The target is a Flavobacterium protein annotated as containing an auto-transporter adhesin head GIN domain, and the sequence here may be just one domain of it. The site is a patch of strands and neighbouring loops, and the binder is a 114-residue nanobody.

Target sequence: MKLKILLLFLFISITARSQETMTFKAKNYKATSVWNFITPNYALTNEVKVQIAKTENGGILKLSAATTNTNFILSGTVYVYLSDNSFISCTDKGIFENSQNTLNSYFVFTAAEMTKLKQSNIASIRFNIKGTSNDFSSQTGNFTAINKQSNFTMTHTNSKNTFDTVKEISSLYL

Starting nanobody: QVQLVESGGGLVQAGGSLRLSCAASGSTDDILMMGWYRQAPGKQRELVAAIVVGGIINYADSVKGRFTLSRDNAKNTVYLQMNSLKPEDTAVYYCNVFTDRRYWGQGTQVTVSS

In silico complex, binder last:
């Protein structure tokens, strides 16, 4: 086993990262990696998955949370706070697909909002998980996902590191 | 290592008020969240209110407008002001702090009589 084989695997690994996609309404879109944002008040998993895709006229935000009850809905207005102290407000259009212990909800960005996302990193995302009228849980209410890598990974020594969301979102336009 | 000291629970009539406090000590430099959960008998523990780093406060829908969470940064203490209390608010209230791991207080009983 020679150094040439190792270099080939490293090269393939680098190029594979640019091929991530998101399926939305039966279409595939070029997307960022899935970011596990630390979500300190979501006690079930301490994290929420965040992914952004580029569309013809803007973008898609996908939020995914592990759950013990798929009757809960990640819904309501989502606020995306940027490191420049601005924010984007995403209206809830009722687009969700919950399956097998996961809440998945989709929100739409305009082209102008995608331009903001290419210029400033995401700092945090505020979202809501709605329960039934009498089924309150530690998994329902308002939550804040922070752009910090989850401490659940085997690389938790880097838990204070942030995701470079500008870089990944900008890469969707190359 | 974080230690939590809770206080302020008790018995109150419906419509009344209580103020809970939770003081955090130890390795408090990296606190990402301070807040409160509650658990009534036979029910799951539920999030009540939390302050997340950057000053963002999250409330359960059932307590919005009645409960107010605040933090004294100098004392690493979080307060839950509970107004217009209802019998449904009866529960053990747990302080919760998140750093790189989650810490729970021992809980303080709140009982709201009709």
């Amino acid at each position: 086993m020679k150094l040439k084989i190792l270099l080939l695997f490293l090269f393939i690994s680098i190029t594979a990262r640019s091929q991530e996609t998101m399926t939305f309404k039966a279409k595939n879109y070029k997307a960022t990696s899935v970011w596990n944002f630390i979500t300190p008040n979501y006690a079930l998993t301490n994290e929420v998955k965040v992914q952004i895709a580029k569309t013809e006229n803007g973008g898609i935000l996908k939020l995914s949370a592990a759950t013990t009850n798929t009757n809960f809905i990640l819904s309501g207005t989502v606020y995306v706070y940027l490191s420049d102290n601005s924010f984007i407000s995403c209206t809830d259009k009722g687009i969700f697909e919950n399956s097998q212990n996961t809440l998945n909800s989709y929100f739409v960005f305009t082209a102008a909002e995608m331009t903001k996302l290419k210029q400033s990193n995401i700092a945090s995302i505020r979202f809501n998980i709605k329960g039934t009228s009498n089924d309150f849980s530690s998994q329902t209410g308002n939550f804040t996902a922070i752009n910090k890598q989850s401490n659940f990974t085997m690389t938790h020594t880097n838990s204070k590191n942030t995701f470079d969301t500008v870089k990944e979102i900008s890469s969707l336009y190359l | 290592q974080v230690q939590l000291v809770e206080s302020g629970g008790g018995l109150v009539q419906a419509g009344g008020s209580l103020r809970l406090s939770c003081a955090a000590s130890g390795s408090t430099d990296d606190i990402l969240m301070m807040g409160w959960y509650r658990q009534a008998p036979g029910k799951q523990r539920e999030l009540v209110a939390a302050i997340v780093v950057g000053g963002i406060i999250n409330y359960a829908d059932s307590v919005k407008g009645r409960f107010t969470l605040s933090r004294d940064n100098a004392k690493n203490t979080v307060y839950l002001q509970m107004n217009s209390l209802k019998p449904e608010d009866t529960a053990v209230y747990y302080c919760n702090v998140f750093t790189d791991r989650r810490y729970w207080g021992q809980g303080t009983q709140v009982t709201v009589s009709s």

Numbering is sequential along each chain and follows no antibody scheme. The structures are predictions, and every verdict on binding is computed from them, with nothing measured.

In the starting model, the nanobody's CDR1 and CDR3 gather around the target's I38, P40, N41 and N46. CDR2 reaches across the strands carrying the target's R126, N142, T144 and I146, while framework residues meet the loop around its F136.

We begin with N58D+R102Y. The binder's N58, in CDR2, rests against target N142 and hydrogen bonds to T144. Its R102, in CDR3, touches target A43 and hydrogen bonds to N46 and the P40 backbone. The pair comes out far behind in the prediction. The model finds no reliable placement for it, so there are no new contacts to explain the loss.

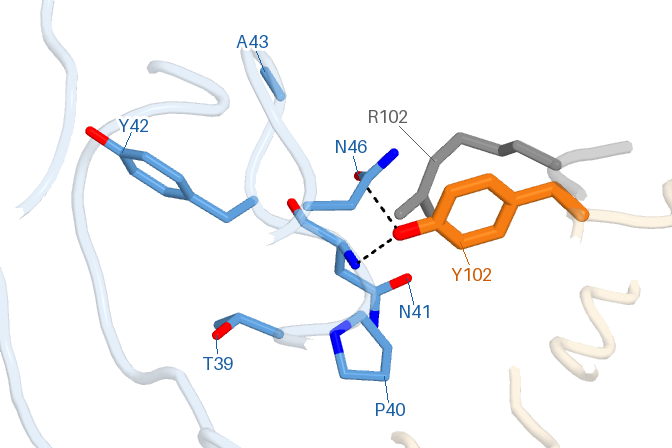
R102Y is shown with the old side chain in gray, the new one in orange, and target residues including P40, A43 and N46 in blue. Dashes in these pictures mark polar contacts in a single prediction; a bond that most other predictions lack is treated as absent in the text.

Again from the start, V53G+Y59R alters two CDR2 residues. V53 only grazes target I146, and Y59 uses its backbone to hydrogen bond to target N142. This variant is much less likely to bind, by the model, and has no dependable pose. Glycine may loosen the loop, or arginine may be unwelcome on a face that already carries the target's R126.

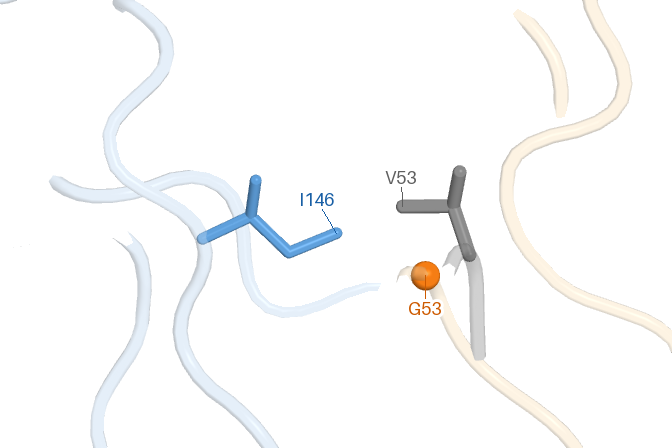
V53G is laid onto the earlier pose beside target I146.

Next is L32F+N58M. In CDR1, L32 sits against the target's I38, P40 and K148, while N58 supplies the hydrogen bond to target T144. The predicted effect is strongly negative, with no settled complex to inspect. Methionine cannot reproduce the amide's hydrogen bonding, and phenylalanine may be too bulky for the leucine's place, so either could be responsible.

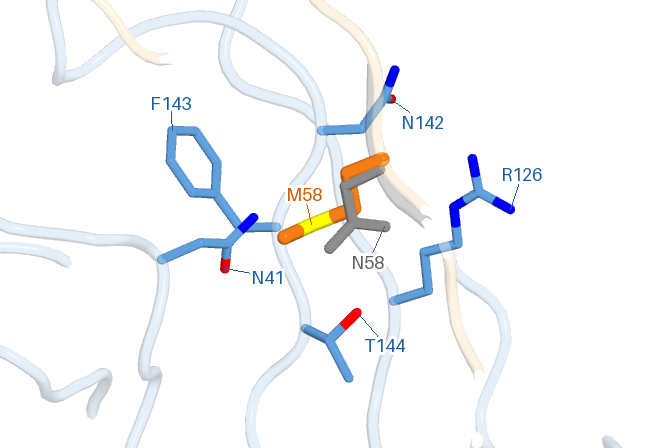
N58M is overlaid on the earlier pose near target R126, N142 and T144.

V52S+R102K replaces a CDR2 valine lying among the target's P40, N41, T144 and I146, along with the arginine that bonds to target P40 and N46. It is predicted to bind far more weakly, and its placement is uncertain. Serine presumably gives up nonpolar contact, while lysine keeps the charge but may struggle to bridge two hydrogen bond partners.

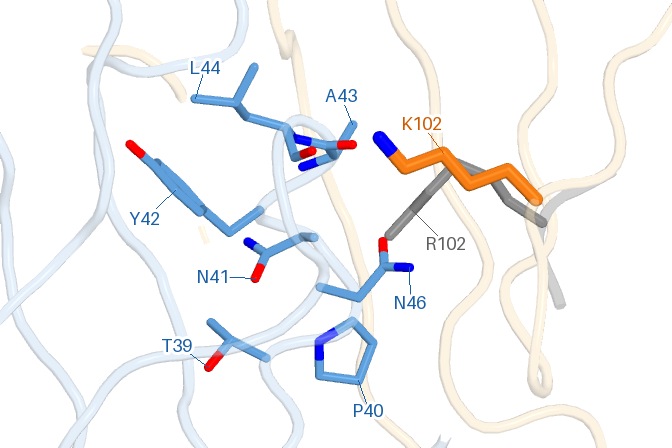
R102K is set on the earlier pose among target P40, N41, A43 and N46.

With L32S+Y59S, serines replace the leucine against target I38, P40 and K148 and the tyrosine whose backbone meets target N142. This is expected to reduce affinity sharply, and no clear pose emerges. A backbone bond does not in principle need tyrosine, which makes lost leucine packing a plausible cause, though the two changes are not separated.

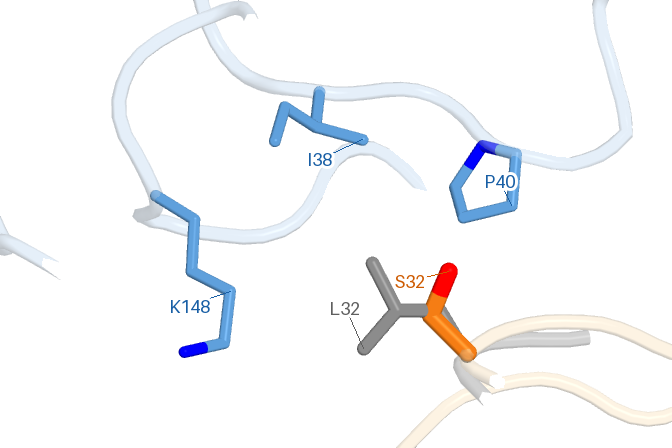
L32S is superimposed on the earlier pose with target I38, P40 and K148.

F98L+R102L falls entirely in CDR3. F98 lays its ring against the target's I38, P40 and N46, and R102 hydrogen bonds to the latter two. The variant falls well behind the start in the prediction and cannot be placed reliably. Leucine offers less surface than the ring and none of arginine's side-chain hydrogen bonds, so hydrophobicity alone seems insufficient here.

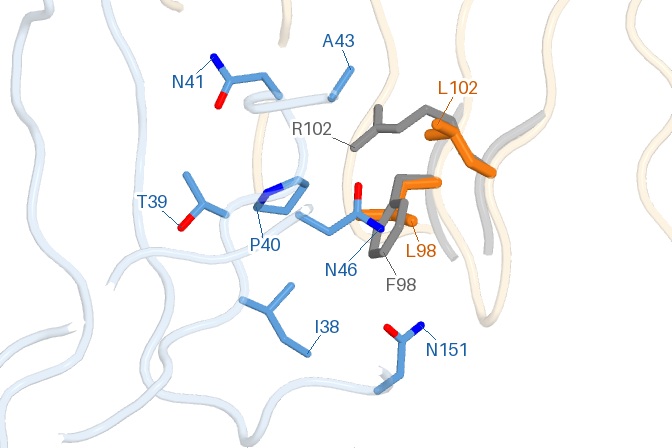
F98L+R102L is drawn on the earlier pose near target I38, P40, A43 and N46.

The next step, V52F+F98Q, enlarges the valine between target P40 and I146 and puts an amide in place of the ring on target I38 and P40. By the model, binding becomes much less likely, with no trustworthy pose. Crowding at binder position 52 and loss of nonpolar cover at 98 are both reasonable explanations.

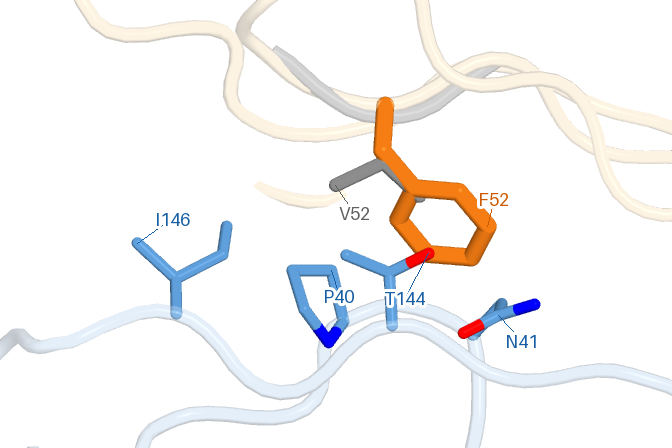
V52F is laid onto the earlier pose among target P40, N41, T144 and I146.

D30Q+D100T removes two negative charges. D30 in CDR1 forms a salt bridge with target K160, whereas D100 in CDR3 has no consistent partner. The predicted effect is large and negative, and the binding geometry is unresolved. The salt bridge may matter, though D100 could also help shape its loop. The starting nanobody remains the best design so far.

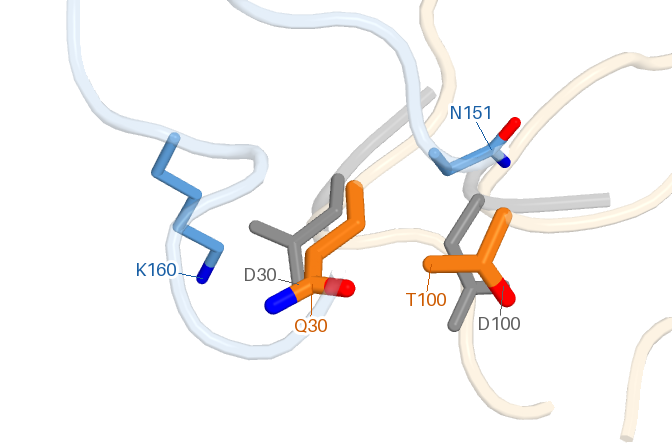
D30Q+D100T is overlaid on the earlier pose with target N151 and K160.

V52L+N58D makes two modest changes in CDR2, at the valine touching target P40, N41, T144 and I146 and the asparagine touching target N142 and T144. It is predicted to bind far more tightly and becomes the best design so far. D58 forms a salt bridge with target R126 and a hydrogen bond to N41. L52 rests on just P40 and N41 of the target, and the binder's Q44 loses its bond to target S137.

The new charge pair is an attractive explanation, but N58D was also in the poorly rated N58D+R102Y. Whatever aspartate contributes seems to depend on the rest of the binder.

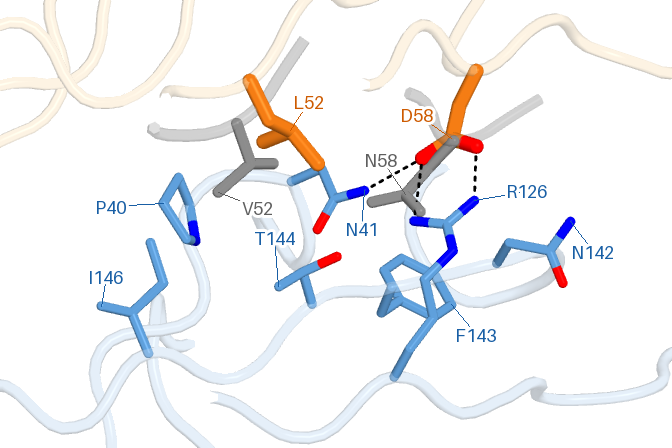
V52L+N58D is shown with target P40, N41, R126, N142 and T144.

On that background comes I56N+Y59N, both in CDR2. I56 leans on target R126, and Y59 by now has no steady contact. The variant comes out behind in the prediction and is dropped. The pose shifts, with N56 against target Y81 and T144 and N59 only brushing target G141 and N142. The binder gains contacts with target N41 and T144 but loses packing on P40 and A43. The isoleucine may help hold CDR2 in register, although its role is not isolated.

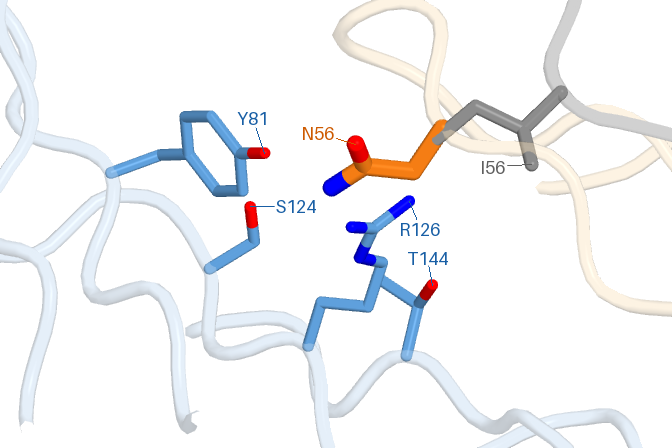
I56N is shown beside target Y81, S124, R126 and T144.

L52R+D100E changes the leucine on target P40 and N41 and lengthens an aspartate that now skims target N151 and S159. Affinity is expected to drop greatly, and the model settles on no pose. A long, charged arginine is probably hard to accommodate in this partly nonpolar spot, especially with target R126 nearby, though the glutamate may contribute.

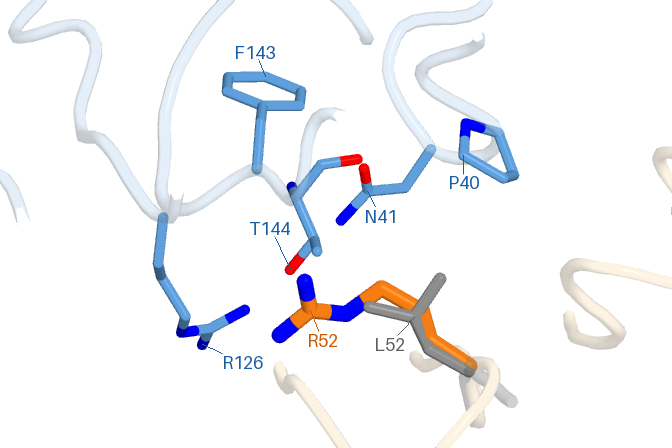
L52R is set on the earlier pose near target P40, N41, R126 and T144.

L32R+I56V exchanges the leucine on target I38, P40 and K148 and shortens the isoleucine on target R126. It lands far behind the best design so far in the prediction, without a reliable pose. Arginine would bring positive charge close to target K148, and valine may have too little reach to preserve the packing.

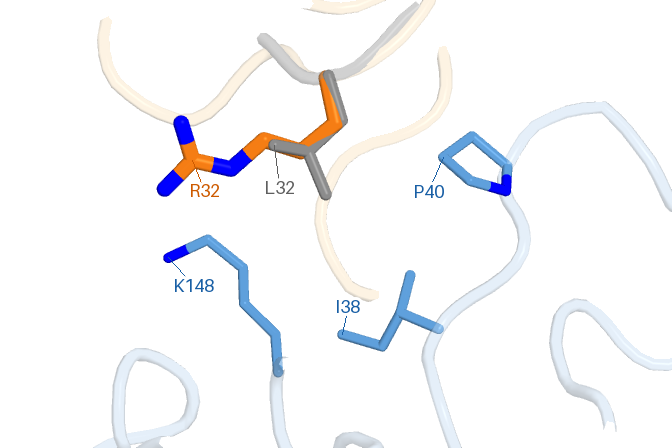
L32R is superimposed on the earlier pose with target I38, P40 and K148.

Still working from V52L+N58D, we come to M33S+Y59N. M33 in CDR1 lies against target P40 and N41, and Y59 lacks a stable partner. The predicted effect is positive, and both changes carry forward. S33 keeps the contact with target P40 and adds a hydrogen bond to N41. N59 bonds to target N142 through both backbone and side chain. In the framework, Y37 gains a hydrogen bond to target N41 and L47 settles against target N41 and F143, although the binder's L32 leaves target P40.

The smaller serine may let the binder close around target N41. Y59N made no such bonds when paired with I56N, so its value probably depends on how CDR2 is seated.

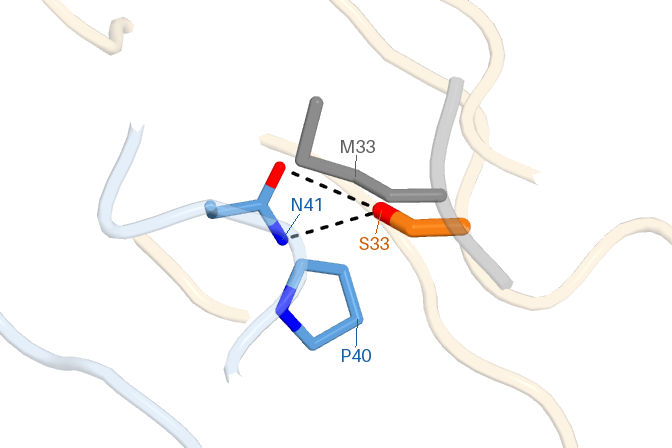
M33S is shown next to target P40 and N41.

D58T+N59K follows. D58 now pairs with target R126, hydrogen bonds to N41 and T144, and lies against N142 and F143, while N59 holds target N142. The variant is predicted to bind much more weakly, cannot be placed with confidence, and is discarded. Threonine removes a negative charge and lysine adds a positive one near target R126, which probably disrupts this polar network.

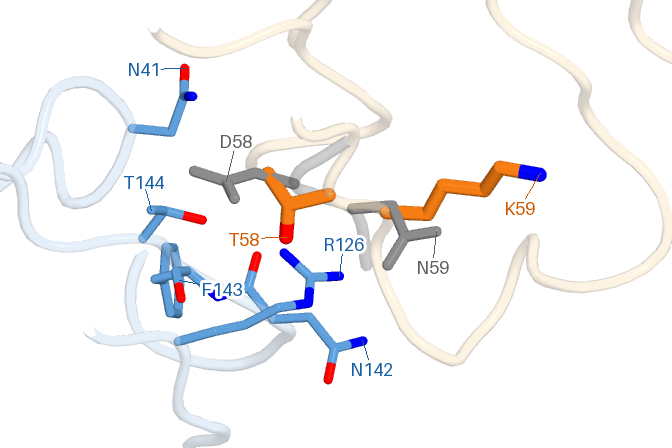
D58T+N59K is drawn on the earlier pose with target N41, R126, N142, F143 and T144.

L52V+R102Y restores valine where leucine now touches target P40, T144 and I146. It also replaces the arginine that contacts target A43 and bonds to N46 and the P40 backbone. The pair is expected to enhance affinity and is kept. Y102 retains both hydrogen bonds and also packs against target N46, plausibly offering similar bonding from a more rigid side chain. V52 sits on target T144 and I146, and the binder's V53 and I56 gain packing on target I146 and R126, respectively.

Meanwhile, the binder's Y37 loses its bond to the target's N41 backbone, and D58 loses its salt bridge to target R126. That charge pair therefore appears dispensable in this setting.

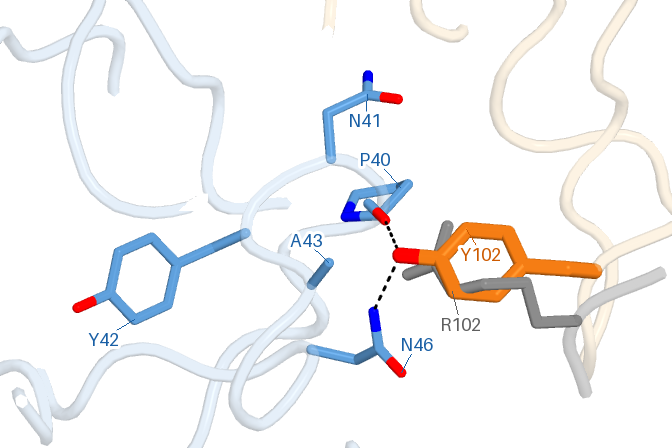
R102Y is shown among target P40, N41, Y42, A43 and N46.

This design, M33S+N58D+Y59N+R102Y relative to the start, is the best overall. It comes out far ahead of the starting nanobody in the prediction, with a confidently modelled interface. It contains the very N58D+R102Y pair that fared so badly at first and differs from that variant only by M33S+Y59N, so those two changes together reverse the predicted verdict.

Final nanobody: QVQLVESGGGLVQAGGSLRLSCAASGSTDDILSMGWYRQAPGKQRELVAAIVVGGIIDNADSVKGRFTLSRDNAKNTVYLQMNSLKPEDTAVYYCNVFTDRYYWGQGTQVTVSS

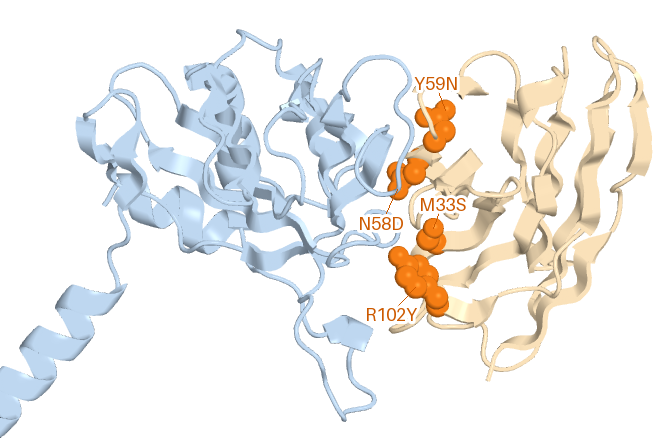
The whole final complex is shown with the target in pale blue, the binder in pale orange, and side chains that differ from the start as orange spheres.

The predictions favor a binder with a compact polar network around the target's N41, N142 and T144. That means serine at binder position 33, aspartate at 58 and asparagine at 59, best treated as a set. The framework supports them, with Y37 bonding to target N41 and D61 to target N128 and N142.

Around that network, the model prefers nonpolar packing: leucine at 32 and phenylalanine at 98 over target I38, valine or leucine at 52, and isoleucine at 56 against target R126. Position 102 suits a side chain that bonds to both target N46 and the P40 backbone, either arginine or, with the polar set in place, tyrosine.

The predictions disfavor designs that replace L32 or F98, put serine, phenylalanine or arginine at 52, add positive charge at 59, or remove the acids at 30 and 100. Each of those changes came with a partner, so the warnings apply most firmly to the combinations tried.